Researcher: The target is a PRD domain-containing protein from Solobacterium: MIDKNSIIERLDILREANIISPTVRKKSELVVNRFLDISDDFDQEKMDVFCVHLAIALSRVEKGECESETDENIVAEIKKNGNYNEASKILNEIEDLFQMEIPEGEKILLLIHICNLLER

The starting nanobody, numbered sequentially along its chain, is: QVQLQESGGGLVQPGGSLRLSCIASGRTFDIGLAGWFRQVPGKERTFVSGILWESGSAYYVNSVKGRFTISRDRAKNTVYLQMNSLKPEDTAVYYCAALGGESAGLYWGQGTQVTVSS

Predicted complex (target, then binder):
Amino acid sequence: MIDKNSIIERLDILREANIISPTVRKKSELVVNRFLDISDDFDQEKMDVFCVHLAIALSRVEKGECESETDENIVAEIKKNGNYNEASKILNEIEDLFQMEIPEGEKILLLIHICNLLER
Amino acid sequence: QVQLQESGGGLVQPGGSLRLSCIASGRTFDIGLAGWFRQVPGKERTFVSGILWESGSAYYVNSVKGRFTISRDRAKNTVYLQMNSLKPEDTAVYYCAALGGESAGLYWGQGTQVTVSS
């Protein structure tokens, strides 16, 4: 079972330090809540990692400071992951929820974390 | 595992200065954000200052802006808080915190007492 307080503490640190905006902090928590509604058996450390990287990625998208480049080898490797299709669907749902387009470089980084989170 | 060790606290008169240090040690150093929090007995721990490890960008709570300066030495895995123009309301236990950039590991030090009294 996930300790949501661990996640909130991390998001609050990022918010208090002005690394993320109040909007990003709220969006990040909503995504986490969505994952917790899907399953209660996610790994705590992987969820903590995902949430921090999600918040930072959303902050870059909000500021227009997105990473647009990625290593072709990393892209090829993540597409071989057995969870890639499910992770891609989840990422599309996040984009739809917030009516946003996440640049490819950020998507790949998030997909790595989502695939890792979905491992059993 | 990361261990944080604070030093530099003490007793000082109003208007005085202290410099806090926090040395991070451990097998893997992956610091993304480091900073300082403080706690007055009976109250919640609150943010004081933070620094992004890679860029050196610094952040401060409004009550310390212009008086406190955070910095870091990447080679020594050390974060510093220079505290000038200290006021009695700065009296607290100061905790160092580090958040891993890739790992998202959150680590806290043991705290160092800062007392500002005439």

Modeller: All structures and outcomes here are computed predictions, not experimental measurements.

Researcher: The first step puts glutamate in place of Gly105, a binder CDR3 residue that only grazes the target's Arg10. Would that likely compromise the binder's hold?

Modeller: Unlikely; the predicted hold tightens, and this becomes the incumbent, the best design so far. Glu105 still only grazes that arginine, so direct contacts don't explain the gain. Attraction between their opposite charges may contribute.

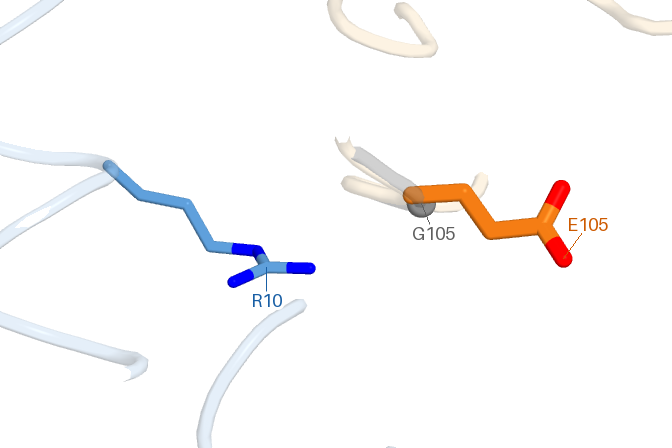
Glutamate (orange) in place of the binder's Gly105 (gray), with the target's Arg10 in blue. Each close-up shows one of several predicted models, with close polar atoms joined by dashes; only those that persist from model to model count as bonds in the text.

Researcher: The binder's Tyr59, in CDR2, rests against target Ile19. Does lysine in place of Tyr59 hurt or help?

Modeller: It hurts predicted binding badly, so the incumbent stays. No reliable bound arrangement emerges. A flexible, charged chain is probably a poor substitute for a ring beside that nonpolar side chain.

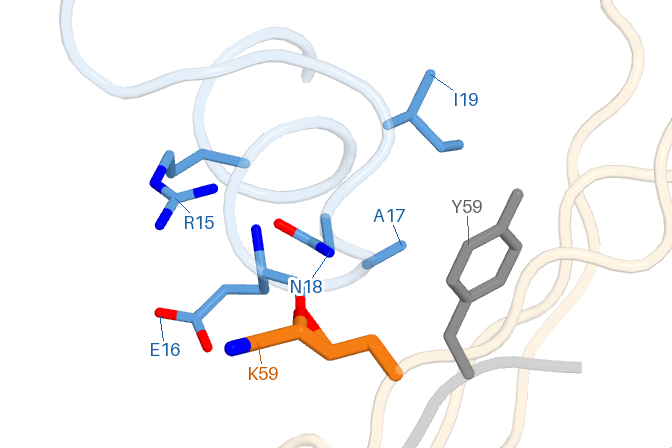
Lysine in place of Tyr59, with target residues Arg15 through Ile19.

Researcher: Gly101, in the binder's CDR3, just brushes target His53. Does leucine in place of Gly101 make it bind better?

Modeller: Yes, predicted binding goes up, and the mutation is kept. Leu101 lies against target Ile56 and hydrogen-bonds through its backbone to target His53, while binder Leu33 gains contact with target Ala17. Leucine probably covers a hydrophobic patch that glycine leaves bare.

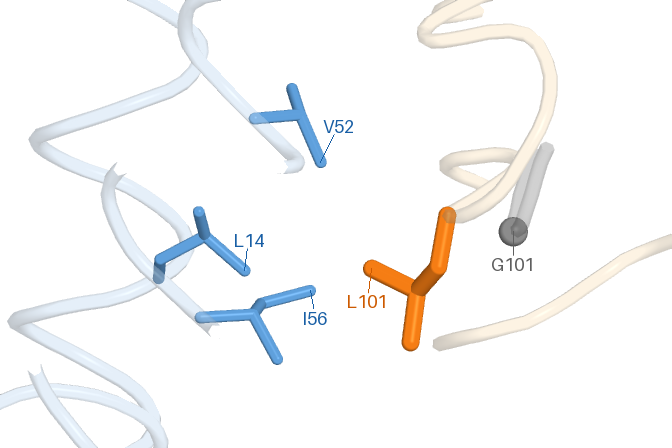
Leucine in place of Gly101, with target Leu14, Val52 and Ile56.

Researcher: The binder's Ala104, also in CDR3, nestles against target Asp48, Val49 and Val52, and its backbone hydrogen-bonds to target Arg10. Would glycine in place of Ala104 loosen the hold?

Modeller: Yes, the modelled hold is far weaker, so alanine stays. The bond to Arg10 survives, but the packing disappears. The binder also loses the contacts of Phe47 with target Ala17 and Tyr59 with target Ile19, plus Leu101's bond to target His53. Alanine's methyl group seems to seat the loop, and glycine's flexibility may unsettle it further.

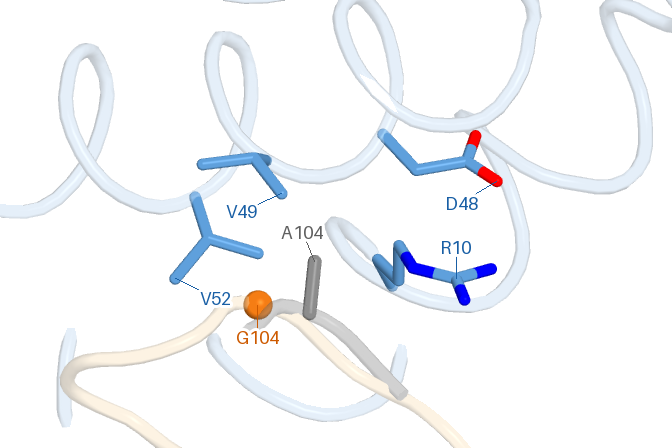
Glycine in place of Ala104, with target Arg10, Asp48, Val49 and Val52.

Researcher: Leu99, in the binder's CDR3, touches target Leu14. Say whether isoleucine in place of Leu99 hurts or helps.

Modeller: It hurts in the prediction, and the incumbent stands. Ile99 meets target Arg10 instead of Leu14, and binder Tyr59 loses touch with target Ile19. The isomers are equal in size, so branching nearer the backbone probably spoils the fit.

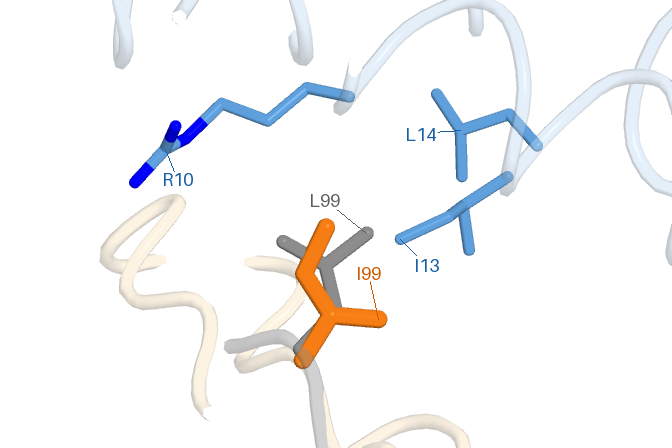
Isoleucine in place of Leu99, with target Arg10, Ile13 and Leu14.

Researcher: At that same contact with target Leu14, does tyrosine in place of Leu99 improve binding?

Modeller: No, it is predicted to bind far worse, and leucine remains. The binder has no dependable placement from which to read contacts. A bulky ring with a polar tip may be hard to fit against this nonpolar stretch of helix.

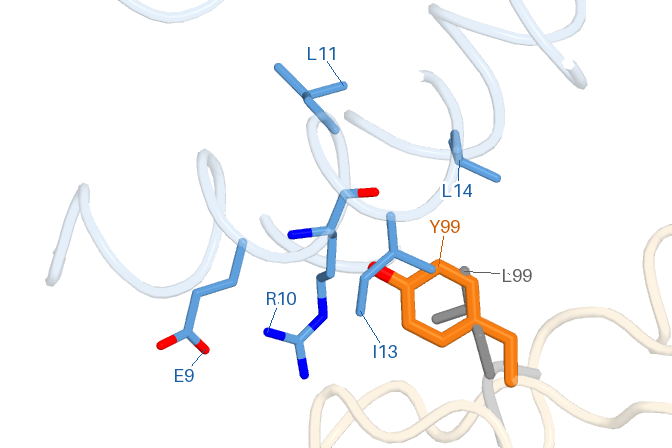
Tyrosine in place of Leu99, with target Glu9, Arg10, Leu11, Ile13 and Leu14.

Researcher: The binder's Leu106, in CDR3, lies along target Glu9, Arg10 and Ile13. Would phenylalanine in place of Leu106 compromise the hold?

Modeller: Yes, severely according to the prediction, so it is dropped. How this variant would sit on the target is uncertain. A flat, rigid ring may be unable to follow the helix surface as leucine does.

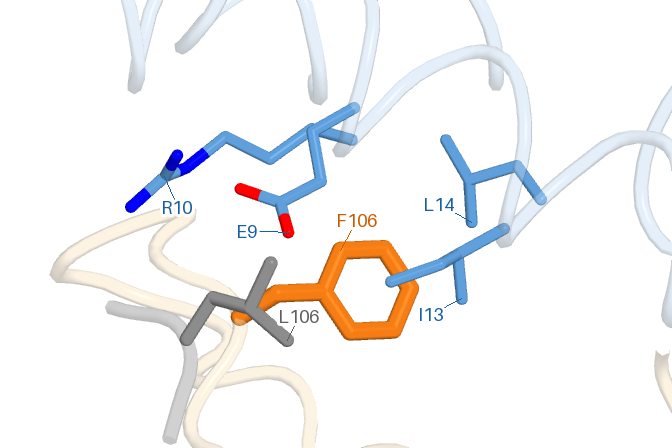
Phenylalanine in place of Leu106, laid onto the earlier design's pose, with target Glu9, Arg10, Ile13 and Leu14.

Researcher: Glu102, in the binder's CDR3, hydrogen-bonds through its backbone to target His53. Does tyrosine in place of Glu102 help or hurt?

Modeller: It greatly hurts computed binding, and glutamate stays. No convincing complex forms in the model. A backbone contact alone doesn't explain such sensitivity to the side chain, though the ring might crowd or reshape the loop.

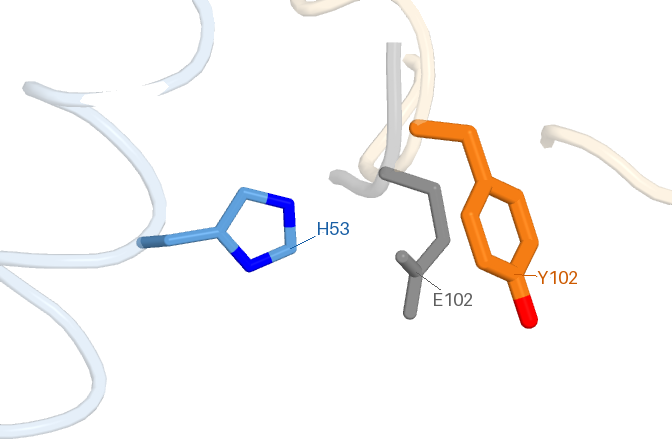
Tyrosine in place of Glu102, with target His53.

Researcher: In the incumbent, Tyr59 now touches target Ala17, Asn18 and Ile19. Does threonine in place of Tyr59 make it bind better?

Modeller: Yes, predicted binding rises sharply, giving a new incumbent. Thr59 gives up Ile19 but still touches the other two target residues, and it hydrogen-bonds to the backbone of Ala17. Here a target helix gives way to a loop, where backbone groups often lack partners. A hydroxyl on a short side chain probably sits at a suitable distance to supply one.

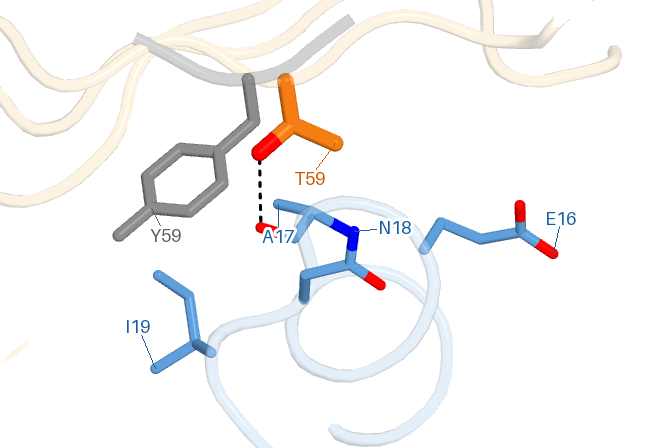
Threonine in place of Tyr59, with target Glu16, Ala17, Asn18 and Ile19.

Researcher: This incumbent's Leu101 leans on target Ile56. Would serine in place of Leu101 weaken the hold?

Modeller: Yes, the expected hold is much weaker, so leucine is retained. Ser101 loses that contact and only skims target His53. As with the original glycine, there is probably too little nonpolar bulk to reach the patch.

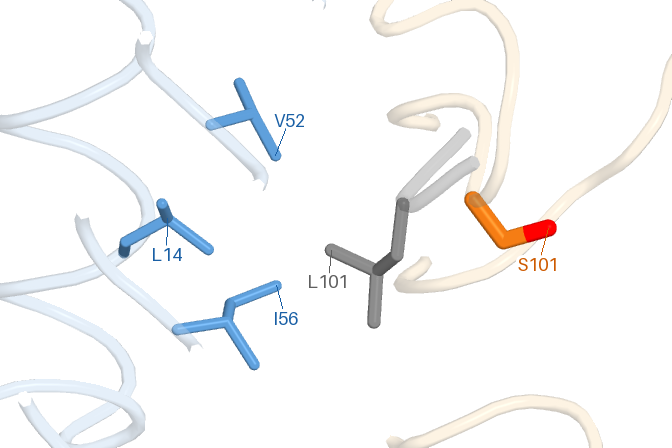
Serine in place of Leu101, with target Leu14, Val52 and Ile56.

Researcher: Say whether tyrosine in place of Leu101, at the same contact with target Ile56, hurts or helps.

Modeller: It hurts predicted binding and is not kept. Yet Tyr101 reaches Ile56 and makes a backbone hydrogen bond to target His53, while binder Leu33 gains contact with target Ile13. These contacts don't account for the loss. One possibility is the cost of bringing a hydroxyl into nonpolar surroundings.

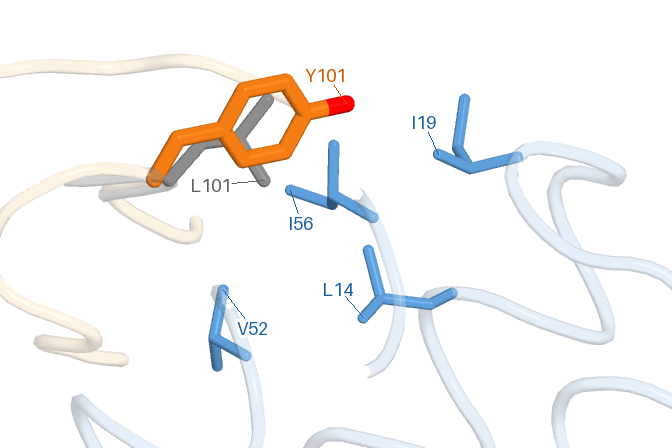
Tyrosine in place of Leu101, with target Leu14, Ile19, Val52 and Ile56.

Researcher: Binder Ala104 still bonds to target Arg10 and fits against target Asp48, Val49 and Val52. Does aspartate in place of Ala104 improve binding?

Modeller: No, modelled binding is far worse, and alanine stays. The variant finds no trustworthy position on the target. Aspartate would probably push a larger, negative group against the valines and close to the like charge of Asp48.

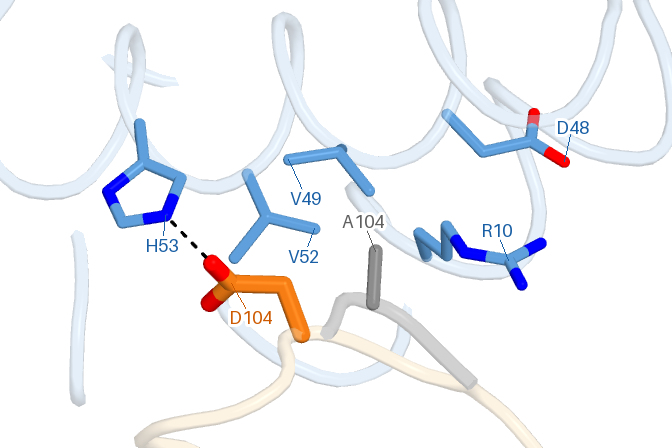
Aspartate in place of Ala104, with target Arg10, Asp48, Val49, Val52 and His53.

Researcher: Back at the binder's contact with target Ile56, would phenylalanine in place of Leu101 compromise the hold?

Modeller: Unlikely; the predicted hold stays about the same, so the incumbent is unchanged. Phe101 touches Ile56 and bonds through its backbone to target His53. Binder Arg45 gains a salt bridge with target Glu9, and binder Trp108 meets target Ile13, without net benefit. A ring apparently fits here, which points to the hydroxyl as tyrosine's problem.

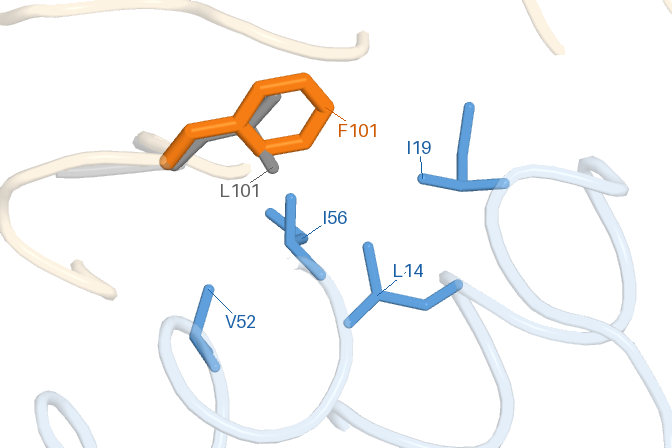
Phenylalanine in place of Leu101, with target Leu14, Ile19, Val52 and Ile56.

Researcher: Take glutamine in place of Ala104, the binder residue held by target Arg10, Asp48, Val49 and Val52. Does it hurt or help?

Modeller: It hurts heavily in the prediction and is discarded. The bound arrangement is again unresolved. Glutamine is neutral, so charge cannot be the whole story at this position. Together with glycine and aspartate, it suggests a recess suited to a methyl group.

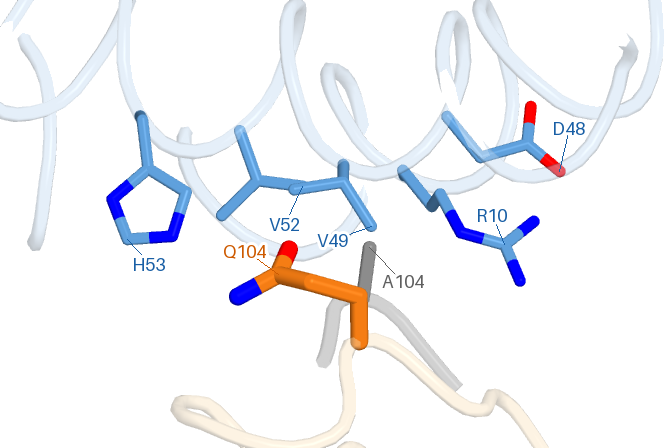
Glutamine in place of Ala104, with target Arg10, Asp48, Val49, Val52 and His53.

Researcher: Leu33, in the binder's CDR1, contacts target Ala17. Does valine in place of Leu33 make it bind better?

Modeller: No, computed binding stays about the same, and leucine is kept. Val33 touches target Ile19 instead, while binder Leu99 picks up target Ile13 and binder Leu101 also reaches Ile19. Against that, binder Phe47 loses target Ala17, and binder Thr59 loses its hydrogen bond and its contact with target Asn18. The gains and losses may roughly cancel.

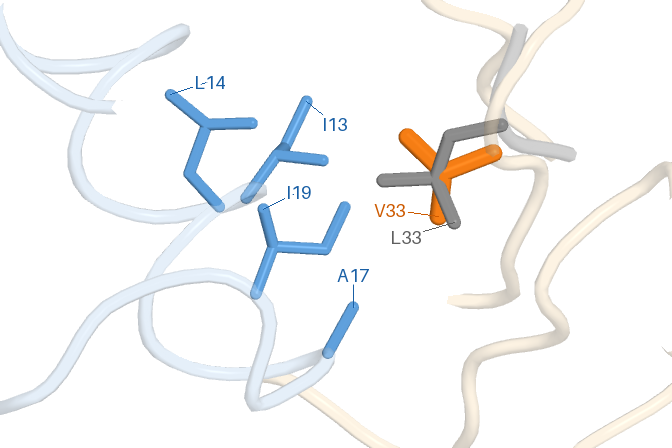
Valine in place of Leu33, with target Ile13, Leu14, Ala17 and Ile19.

Researcher: The binder's Thr59 touches target Ala17 and Asn18 and bonds to the former's backbone. Would serine in place of Thr59 loosen the hold?

Modeller: Probably not; the modelled hold is much the same, and threonine remains. Ser59 keeps both the bond and the contact with Ala17, losing Asn18. The hydroxyl these short residues share seems to matter more than threonine's methyl group.

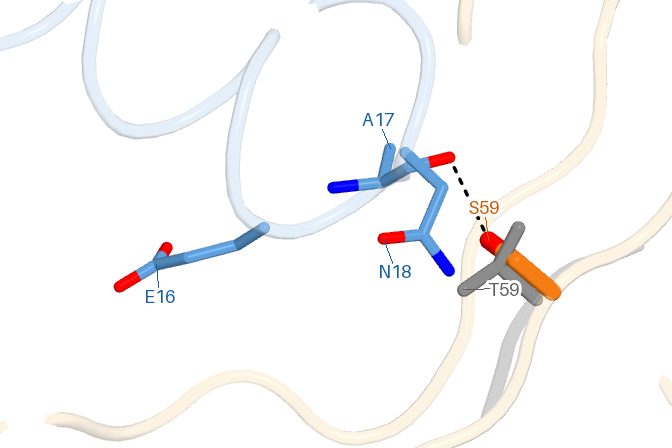
Serine in place of Thr59, with target Glu16, Ala17 and Asn18.

Researcher: Binder Leu99 still sits against target Leu14. Say whether phenylalanine in place of Leu99 hurts or helps.

Modeller: It hurts predicted binding, so the incumbent stands. Phe99 touches target Arg10, Leu14 and Val52, and binder Leu33 gains target Ile19, so lost contacts are not the explanation. With isoleucine and tyrosine also faring worse, the site appears to prefer leucine's shape over wider coverage.

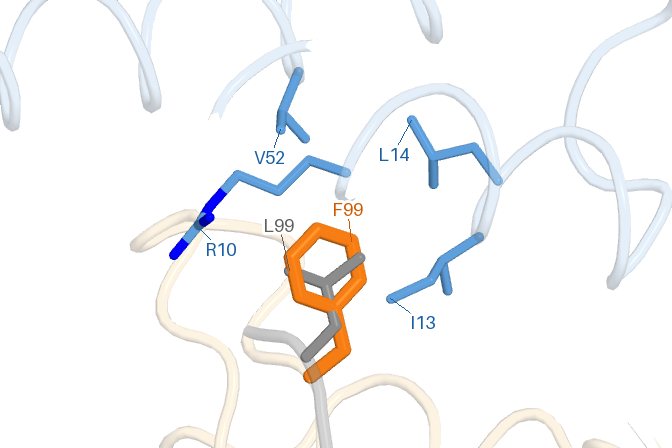
Phenylalanine in place of Leu99, with target Arg10, Ile13, Leu14 and Val52.

Researcher: Where the binder meets target Glu9, Arg10 and Ile13, does isoleucine in place of Leu106 improve binding?

Modeller: No, it is predicted to bind far worse, and leucine stays. Ile106 touches the same residues, although the binder's framework Trp108 no longer rests on target Glu9. That small change hardly explains so large a drop. Branching next to the backbone may strain the loop or worsen the fit.

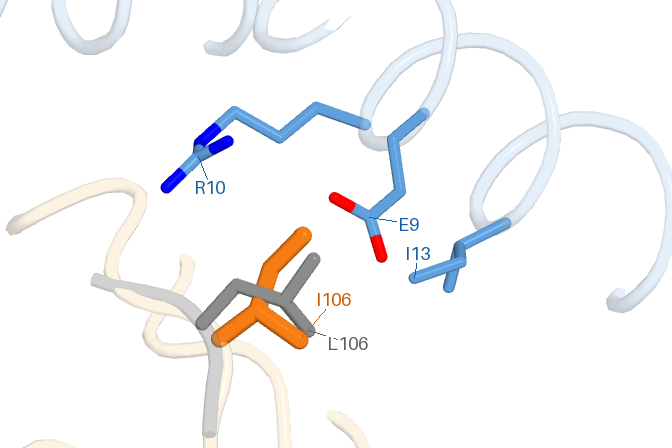
Isoleucine in place of Leu106, with target Glu9, Arg10 and Ile13.

Researcher: This step puts glutamine in place of Glu102, whose backbone links the binder to target His53. Would that compromise the hold?

Modeller: Unlikely; the expected hold is about level, and the incumbent keeps glutamate. Gln102 preserves the backbone hydrogen bond. The negative charge therefore seems dispensable, and tyrosine's trouble here more likely comes from its bulk or shape.

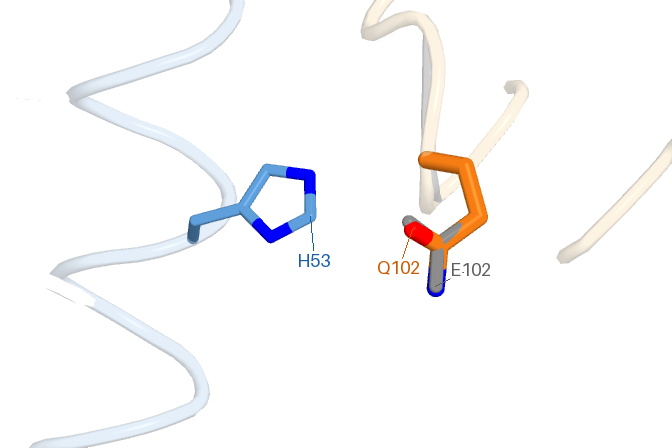
Glutamine in place of Glu102, with target His53.

Researcher: Which design comes out best overall?

Modeller: The one with glutamate in place of Gly105, leucine in place of Gly101 and threonine in place of Tyr59. It is predicted to bind far better than the start, with a confidently modelled interface.

Its sequence is: QVQLQESGGGLVQPGGSLRLSCIASGRTFDIGLAGWFRQVPGKERTFVSGILWESGSATYVNSVKGRFTISRDRAKNTVYLQMNSLKPEDTAVYYCAALGLESAELYWGQGTQVTVSS

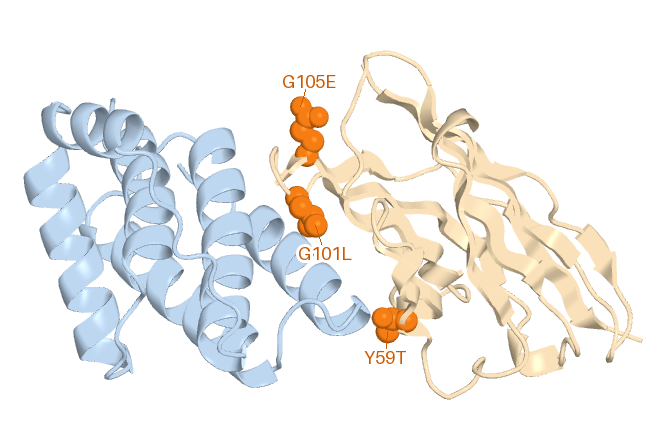
The whole final complex, with the target pale blue, the binder pale orange and side chains that differ from the start as orange spheres.

Researcher: So what does this target want from a binder?

Modeller: The predictions favor closely fitted nonpolar side chains in CDR3 against the target's helices. That means alanine at 104 against target Asp48, Val49 and Val52, leucine at 99 on target Leu14, and leucine at 106 along target Glu9, Arg10 and Ile13. Position 101 accepts leucine or phenylalanine over target Ile56.

They also favor threonine or serine at binder position 59, within bonding reach of the target's Ala17 backbone. Glutamate or glutamine serves at 102, and glutamate beats glycine at 105. Around these, the binder's Leu33, Phe37, Phe47, Leu52 and Trp108 line the target from Glu9 to Ile19. Valine does about as well at 33, and the others are untested.

The predictions argue against glycine or larger polar residues at 104, isoleucine or aromatic rings at 99 and 106, small or hydroxyl-bearing residues at 101, lysine at 59 and tyrosine at 102.